User: The target is a MarR family EPS-associated transcriptional regulator from Litorivicinus lipolyticus: MIPEDSQYQVLELIRDKSDLTQREMAQKLGLTLGKTHYSLKALVEAGWIRAERFARSENKSGYIYVLTPTGVAERLSLAARLLARKREEFDKLSLEIRALEGRLDRDGRS

The starting nanobody, numbered sequentially along its chain, is: QVKLQESGGGLVQPGESLTLSCAVSVRGFSILIVGWYRQAPGKQREMVASILKNGELIYLDSVKGRFTVSRDNTKNTVKLQMNSLKPEDTAIYYCNALAISYTYADHYWGQGTQVTVSS

Predicted structure:
Amino acid sequence: MIPEDSQYQVLELIRDKSDLTQREMAQKLGLTLGKTHYSLKALVEAGWIRAERFARSENKSGYIYVLTPTGVAERLSLAARLLARKREEFDKLSLEIRALEGRLDRDGRS
Amino acid sequence: QVKLQESGGGLVQPGESLTLSCAVSVRGFSILIVGWYRQAPGKQREMVASILKNGELIYLDSVKGRFTVSRDNTKNTVKLQMNSLKPEDTAIYYCNALAISYTYADHYWGQGTQVTVSS
């Protein structure tokens, strides 16, 4: 099973650019074709995306990927969990910054 | 908290209709997507029909034109109108909500209601 951040990045790319081939996706994700294939296979097996045969011109064929209805919901679920995690990280970092500011103020006063 | 309770399941003949209802109780969360999933024996659970926060509707291809999902915010219910039912629609139907608070997000599920379409 691929990590959730990777799942999200792949699903976002498919939603944003529904006509990408596997090679085009690999380029945009900064991944090897093999890693991209593995990620796409995992998401197909989960039922979140499906491969569709795509002819860009007569006598050419390839596959593009589209989100299934379940995949649309799971992309949103991943986005929501990422947002919640980022908010928690931001709050923790904000507290650390305030603590350092307080230390500098106390050290400067006495 | 998010609480979901389904009703309206039952046994019907092919071609008949059923209406499922989900009572939605929410405190401390915002609903991002609410709707219906189903799971038939030996199959993966799949989304059937859902409503996004922006009002967009999503349907499984095999139910488009036959099923209609709607929400009544005054009664806090989400309904699934199922017309022209087929034996393939036989499953446990679950109400589901994706809900978010400030630092937490998850799917919430009802207990499920059985829909059986005789063959």

Where do they meet?

Model: Mainly along the target's helical stretch from Pro69 to Asp91. The nanobody's CDR1, CDR2 and framework Met47 cover the Pro69 end, while CDR3 runs from Leu76 to Asp91. All structures here are predicted, and every binding outcome is computed from them rather than measured.

User: Would the T103M mutant be a stronger or a weaker candidate for binding the target?

Model: Neither; it is predicted to be equivalent. In CDR3, Thr103 rests against the target's Glu88. Methionine also reaches Asp91, but the binder's Ile100 loses contact with target Ala80, perhaps cancelling any gain.

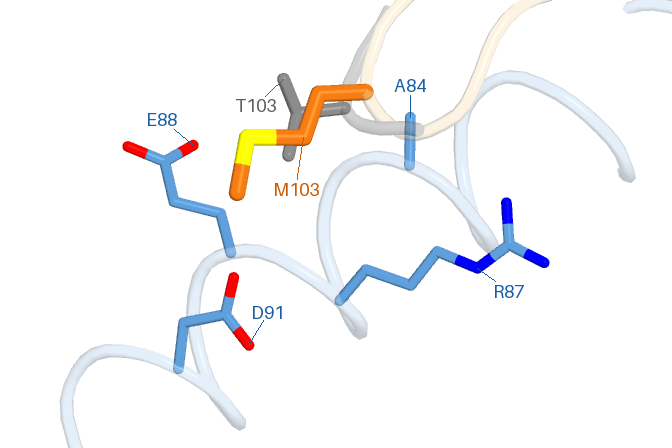
T103M near target Glu88 and Asp91, with the old side chain gray, the new one orange and target residues blue. These views use one predicted model apiece and draw its polar contacts as dashes; the text goes by what most predictions agree on, which may be fewer bonds.

User: Does A105D reduce the binder's affinity?

Model: Yes, the predicted drop is large. Ala105 in CDR3 sits against the target's Ala80 and Arg81, and with aspartate no reliable complex emerges. Burying a carboxylate there probably costs more than the nearby arginine repays.

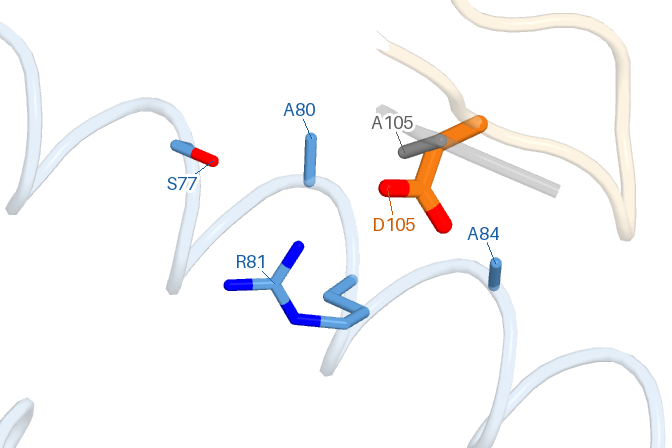
A105D beside target Ala80 and Arg81.

User: Is the mutant with Y102E, T103R and A105L a weaker or stronger partner?

Model: Much weaker, the prediction suggests, with no dependable placement. Tyr102 in CDR3 lies against the target's Arg87 and Asp91, hydrogen-bonding to Arg87 through its backbone and also to Asp91. Glutamate might repel Asp91, but no swap can be blamed individually.

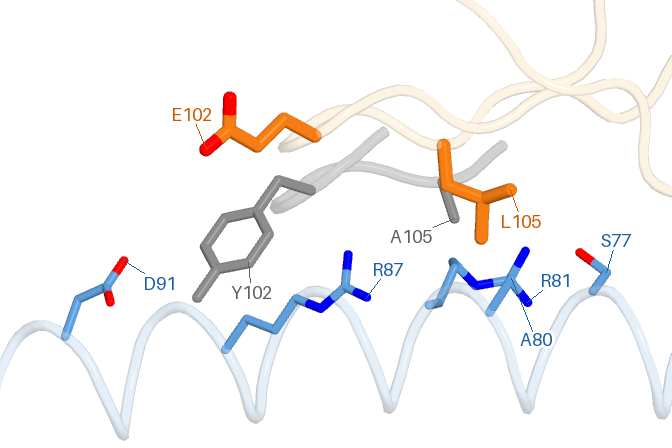
A105L and Y102E with target Ala80, Arg81, Arg87 and Asp91.

User: Would Y59N, Y102R and A105L make a stronger or a weaker candidate?

Model: Neither, in the model. Arg102 keeps the backbone bond and forms a salt bridge with target Asp91, though it approaches the like-charged Arg87. Leu105 keeps alanine's contacts, so some extra bulk can fit. Position 59 in CDR2 only grazes target Pro69 either way.

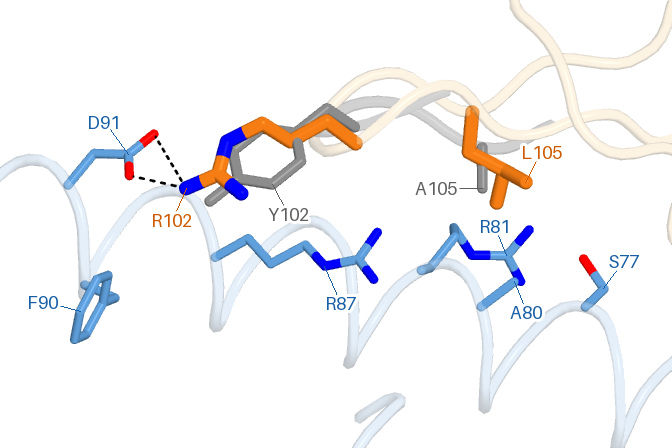
Y102R and A105L with target Ala80, Arg81, Arg87 and Asp91.

User: Does Y104H reduce affinity?

Model: No, predicted affinity stays about the same. Both rings merely brush the target's Ala84, so this CDR3 side chain probably contributes little.

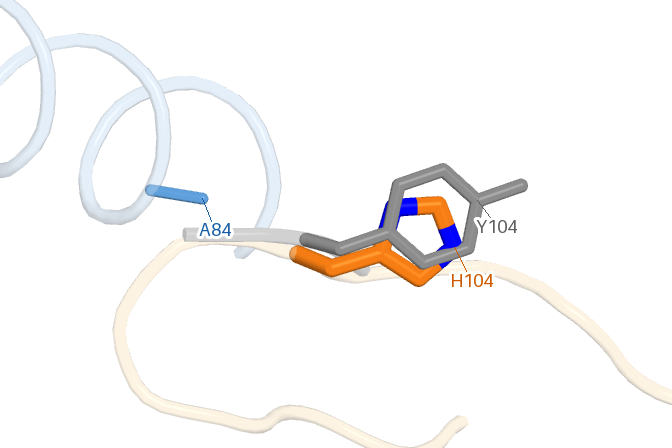
Y104H beside target Ala84.

User: Is the Y59W, S101Y and T103P mutant a weaker or stronger partner?

Model: Far weaker, as modelled, and its position on the target is uncertain. The binder's Tyr59 and Ser101 only skim target Pro69 and Arg87 respectively, while Thr103 leans on Glu88. Proline could distort CDR3, or the larger rings could crowd the interface.

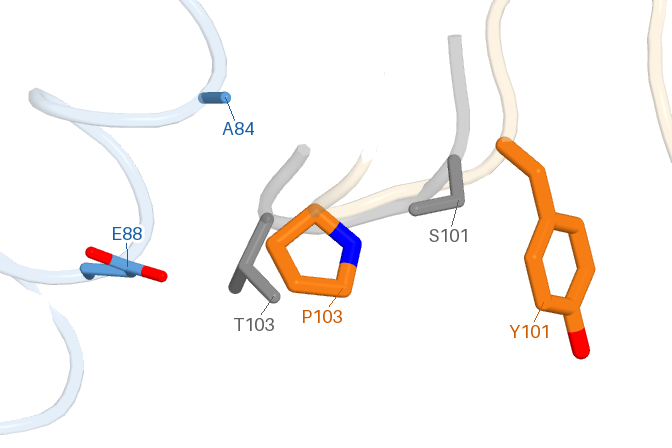
T103P and S101Y near target Ala84 and Glu88.

User: Would Y102L be a stronger or a weaker candidate?

Model: Weaker, the prediction says. Tyrosine's hydrogen bonds to the target's Arg87 and Asp91 disappear, and leucine only grazes Ala84 and Arg87. Since tyrosine and arginine both engage Asp91, the position seems to need a long side chain that donates hydrogen bonds.

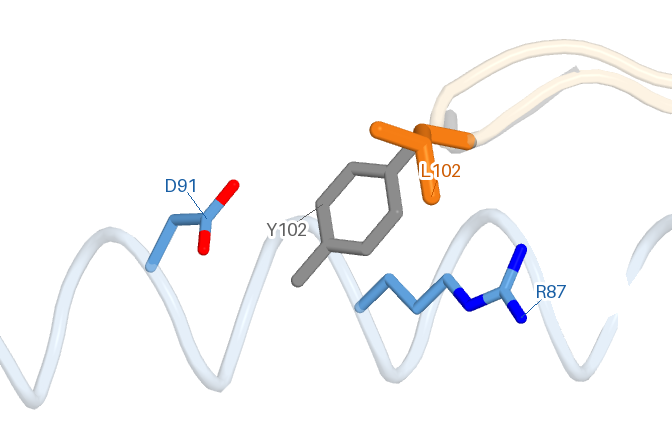
Y102L with target Arg87 and Asp91.

User: Do I33F, Y102F and A105Y together reduce affinity?

Model: Yes, sharply in the prediction, which finds no convincing arrangement. Phe102 lacks the hydroxyl for bonding to target Asp91. Rings may also fit poorly where CDR1's Ile33 meets target Ala73 and Ala105 meets Ala80 and Arg81. These effects cannot be separated.

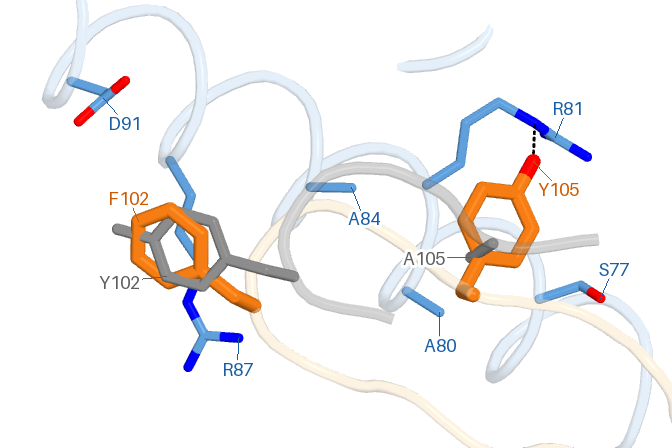
A105Y and Y102F with target Ala80, Arg81, Arg87 and Asp91.

User: Is the I100E mutant a weaker or stronger partner?

Model: Stronger, it appears from the model, so it becomes the parent sequence. Ile100 in CDR3 packs against the target's Ala80 and Leu83, whereas glutamate only brushes those and Arg87. Attraction to Arg87 is plausible, but no salt bridge appears, so the contacts leave the gain unexplained.

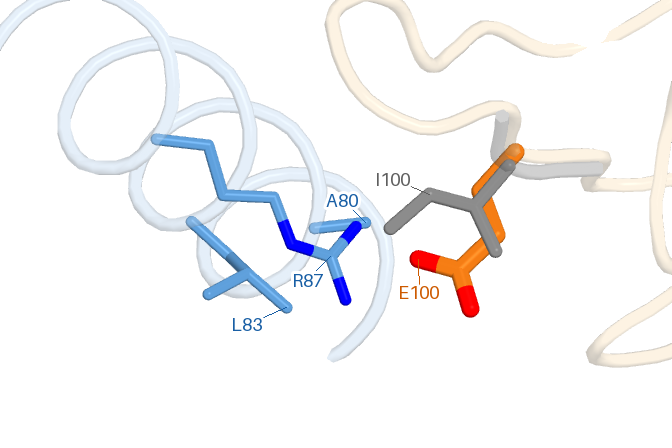
I100E with target Ala80, Leu83 and Arg87.

User: Would adding Y59H make a stronger or a weaker candidate?

Model: Neither; its computed binding resembles that of the parent sequence. Histidine, like tyrosine, hardly reaches the target's Pro69, leaving little to gain or lose.

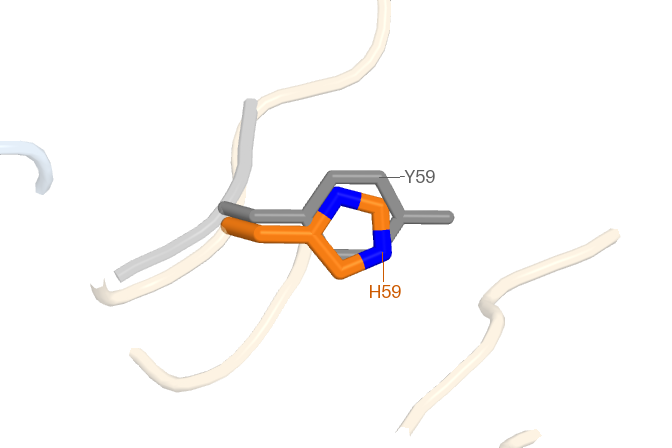
Y59H, with no target residue close enough to be drawn.

User: Do L98G, S101T and Y102F reduce affinity?

Model: Yes, a large loss is predicted, with no trustworthy complex. Glycine removes the CDR3 leucine side chain that lies against target Leu76 and Ser77, and Phe102 cannot hydrogen-bond to Asp91 as tyrosine does. Either could matter, and the swap at 101, near target Arg87, cannot be excluded.

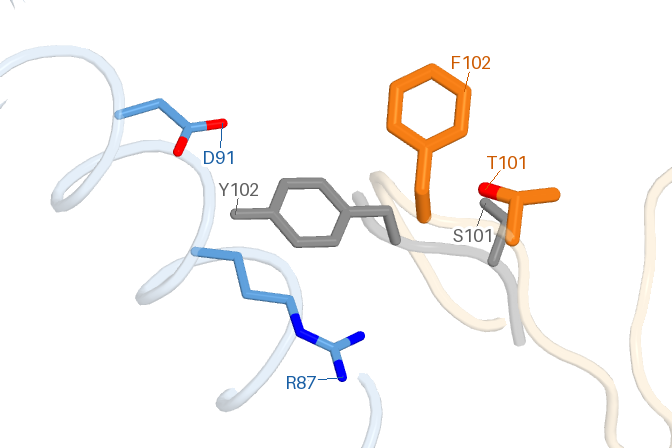
Y102F and S101T laid onto the parent sequence's pose, with target Arg87 and Asp91.

User: Is the I33L, Y102R and H107F mutant a weaker or stronger partner?

Model: Stronger, by prediction, and it becomes the parent sequence, keeping Glu100. Ile33 by now only grazes the target's Ala73, whereas leucine nestles against Ala73 and Leu76. Arg102 turns the hydrogen bond with Asp91 into a salt bridge, while staying against Arg87. In CDR3, Phe107 trades histidine's hydrogen bond to target Glu74 for packing across Ala73, Glu74 and Ser77. The credit belongs to the set.

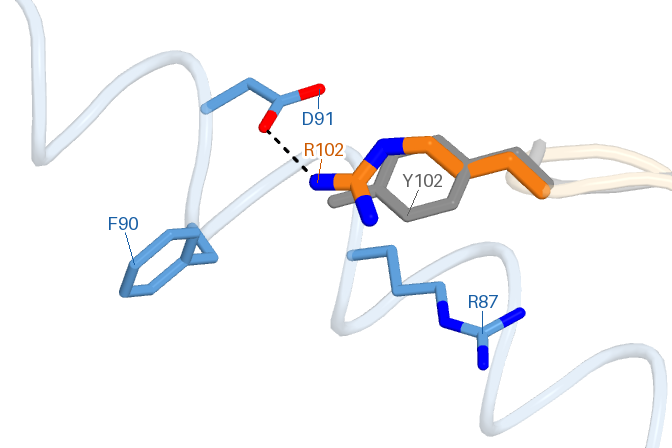
Y102R with target Arg87, Phe90 and Asp91.

User: Would A105E be a stronger or a weaker candidate?

Model: Far weaker, the model suggests. Alanine's fit against target Ala80 and Arg81 gives way to no reliable docking. Both acids fare badly alone, while leucine is tolerated in one combination, so charge seems more troublesome than size alone.

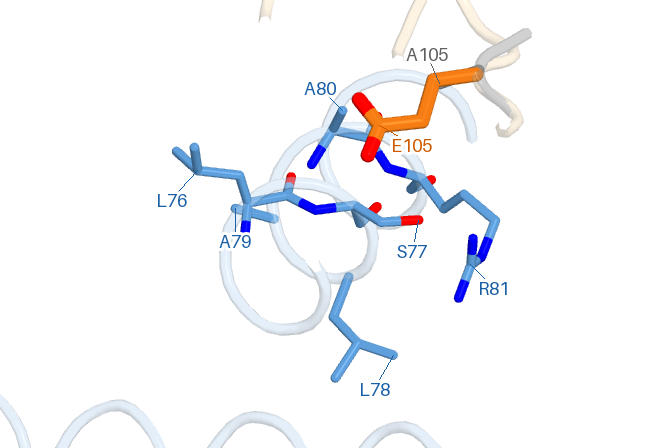
A105E laid onto the parent sequence's pose, with target Leu76 through Arg81.

User: Do L33F, S101D and A105F reduce affinity?

Model: Yes, predicted affinity falls steeply, and the binding mode is unresolved. Rings replace the side chains that meet target Ala73 and Leu76 at position 33, and Ala80 and Arg81 at 105. Crowding is possible, but Asp101 also adds an acid beside the binder's Glu100.

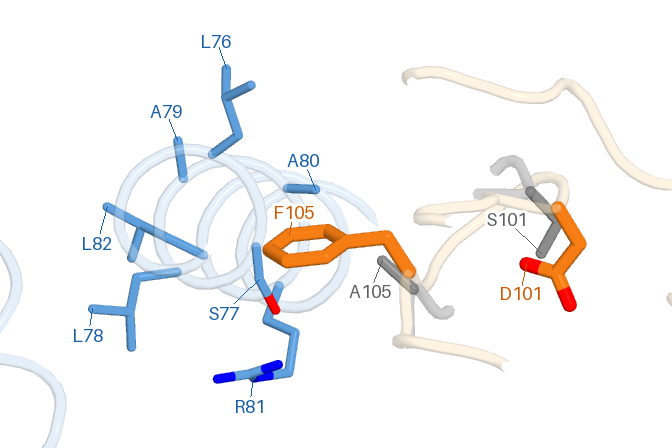
A105F and S101D laid onto the parent sequence's pose, with target Leu76 through Leu82.

User: Is the L33R, R102K and A105I mutant a weaker or stronger partner?

Model: Much weaker, as computed, with no credible placement. Arg33 brings charge to the target's nonpolar Ala73 and Leu76, shorter Lys102 may reach Asp91 less well, and branched Ile105 may crowd Ala80. Any of these could be responsible.

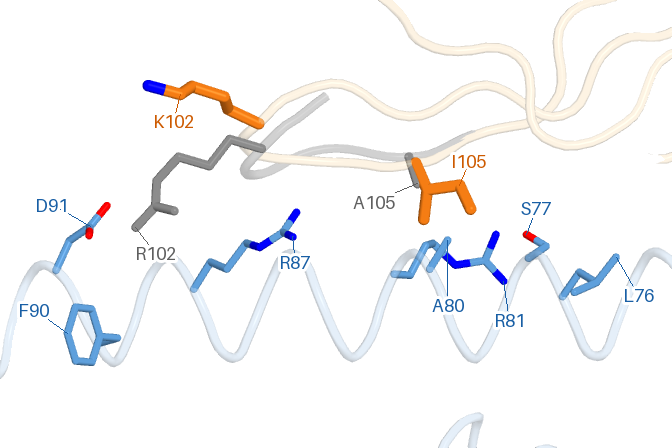
A105I and R102K laid onto the parent sequence's pose, with target Ala80, Arg81, Arg87 and Asp91.

User: Would L33I be a stronger or a weaker candidate?

Model: Neither; it is modelled as equivalent, so leucine stays. Isoleucine loses the target's Leu76 and only skims Ala73, apparently at little cost. The earlier gain therefore probably owes more to Arg102, Phe107 or both.

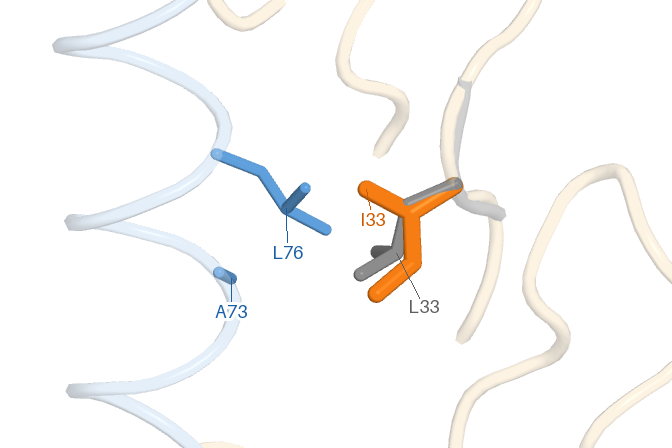
L33I with target Ala73 and Leu76.

User: Which design is best overall?

Model: The one carrying I33L, I100E, Y102R and H107F, which has a confidently modelled interface and is predicted to bind far better than the start.

Its sequence is: QVKLQESGGGLVQPGESLTLSCAVSVRGFSILLVGWYRQAPGKQREMVASILKNGELIYLDSVKGRFTVSRDNTKNTVKLQMNSLKPEDTAIYYCNALAESRTYADFYWGQGTQVTVSS

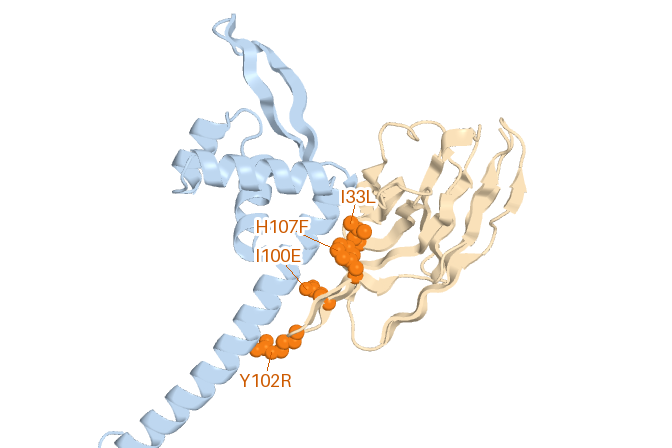
The whole final complex, with the target pale blue, the binder pale orange and side chains that differ from the start as orange spheres.

User: What does this target want from a binder?

Model: The predictions favor nonpolar cover from the target's Pro69 to Ser77, supplied by the binder's Leu33 or Ile33, Met47, Ile58, Leu98 and Phe107. Backbone hydrogen bonds join binder Met47 to target Thr70, and binder Gln44 to target Glu45.

Further along, they favor a small, uncharged side chain at binder position 105, glutamate over isoleucine at 100, and arginine or tyrosine at 102 to engage target Arg87 and Asp91. Binder positions 59, 103 and 104 tolerate some variation.

The clearest things to avoid in the binder are acids at 105 and leucine at 102. Aromatic rings at 33 or 105, glycine at 98 and proline at 103 are suspect too, though they appear only alongside other swaps.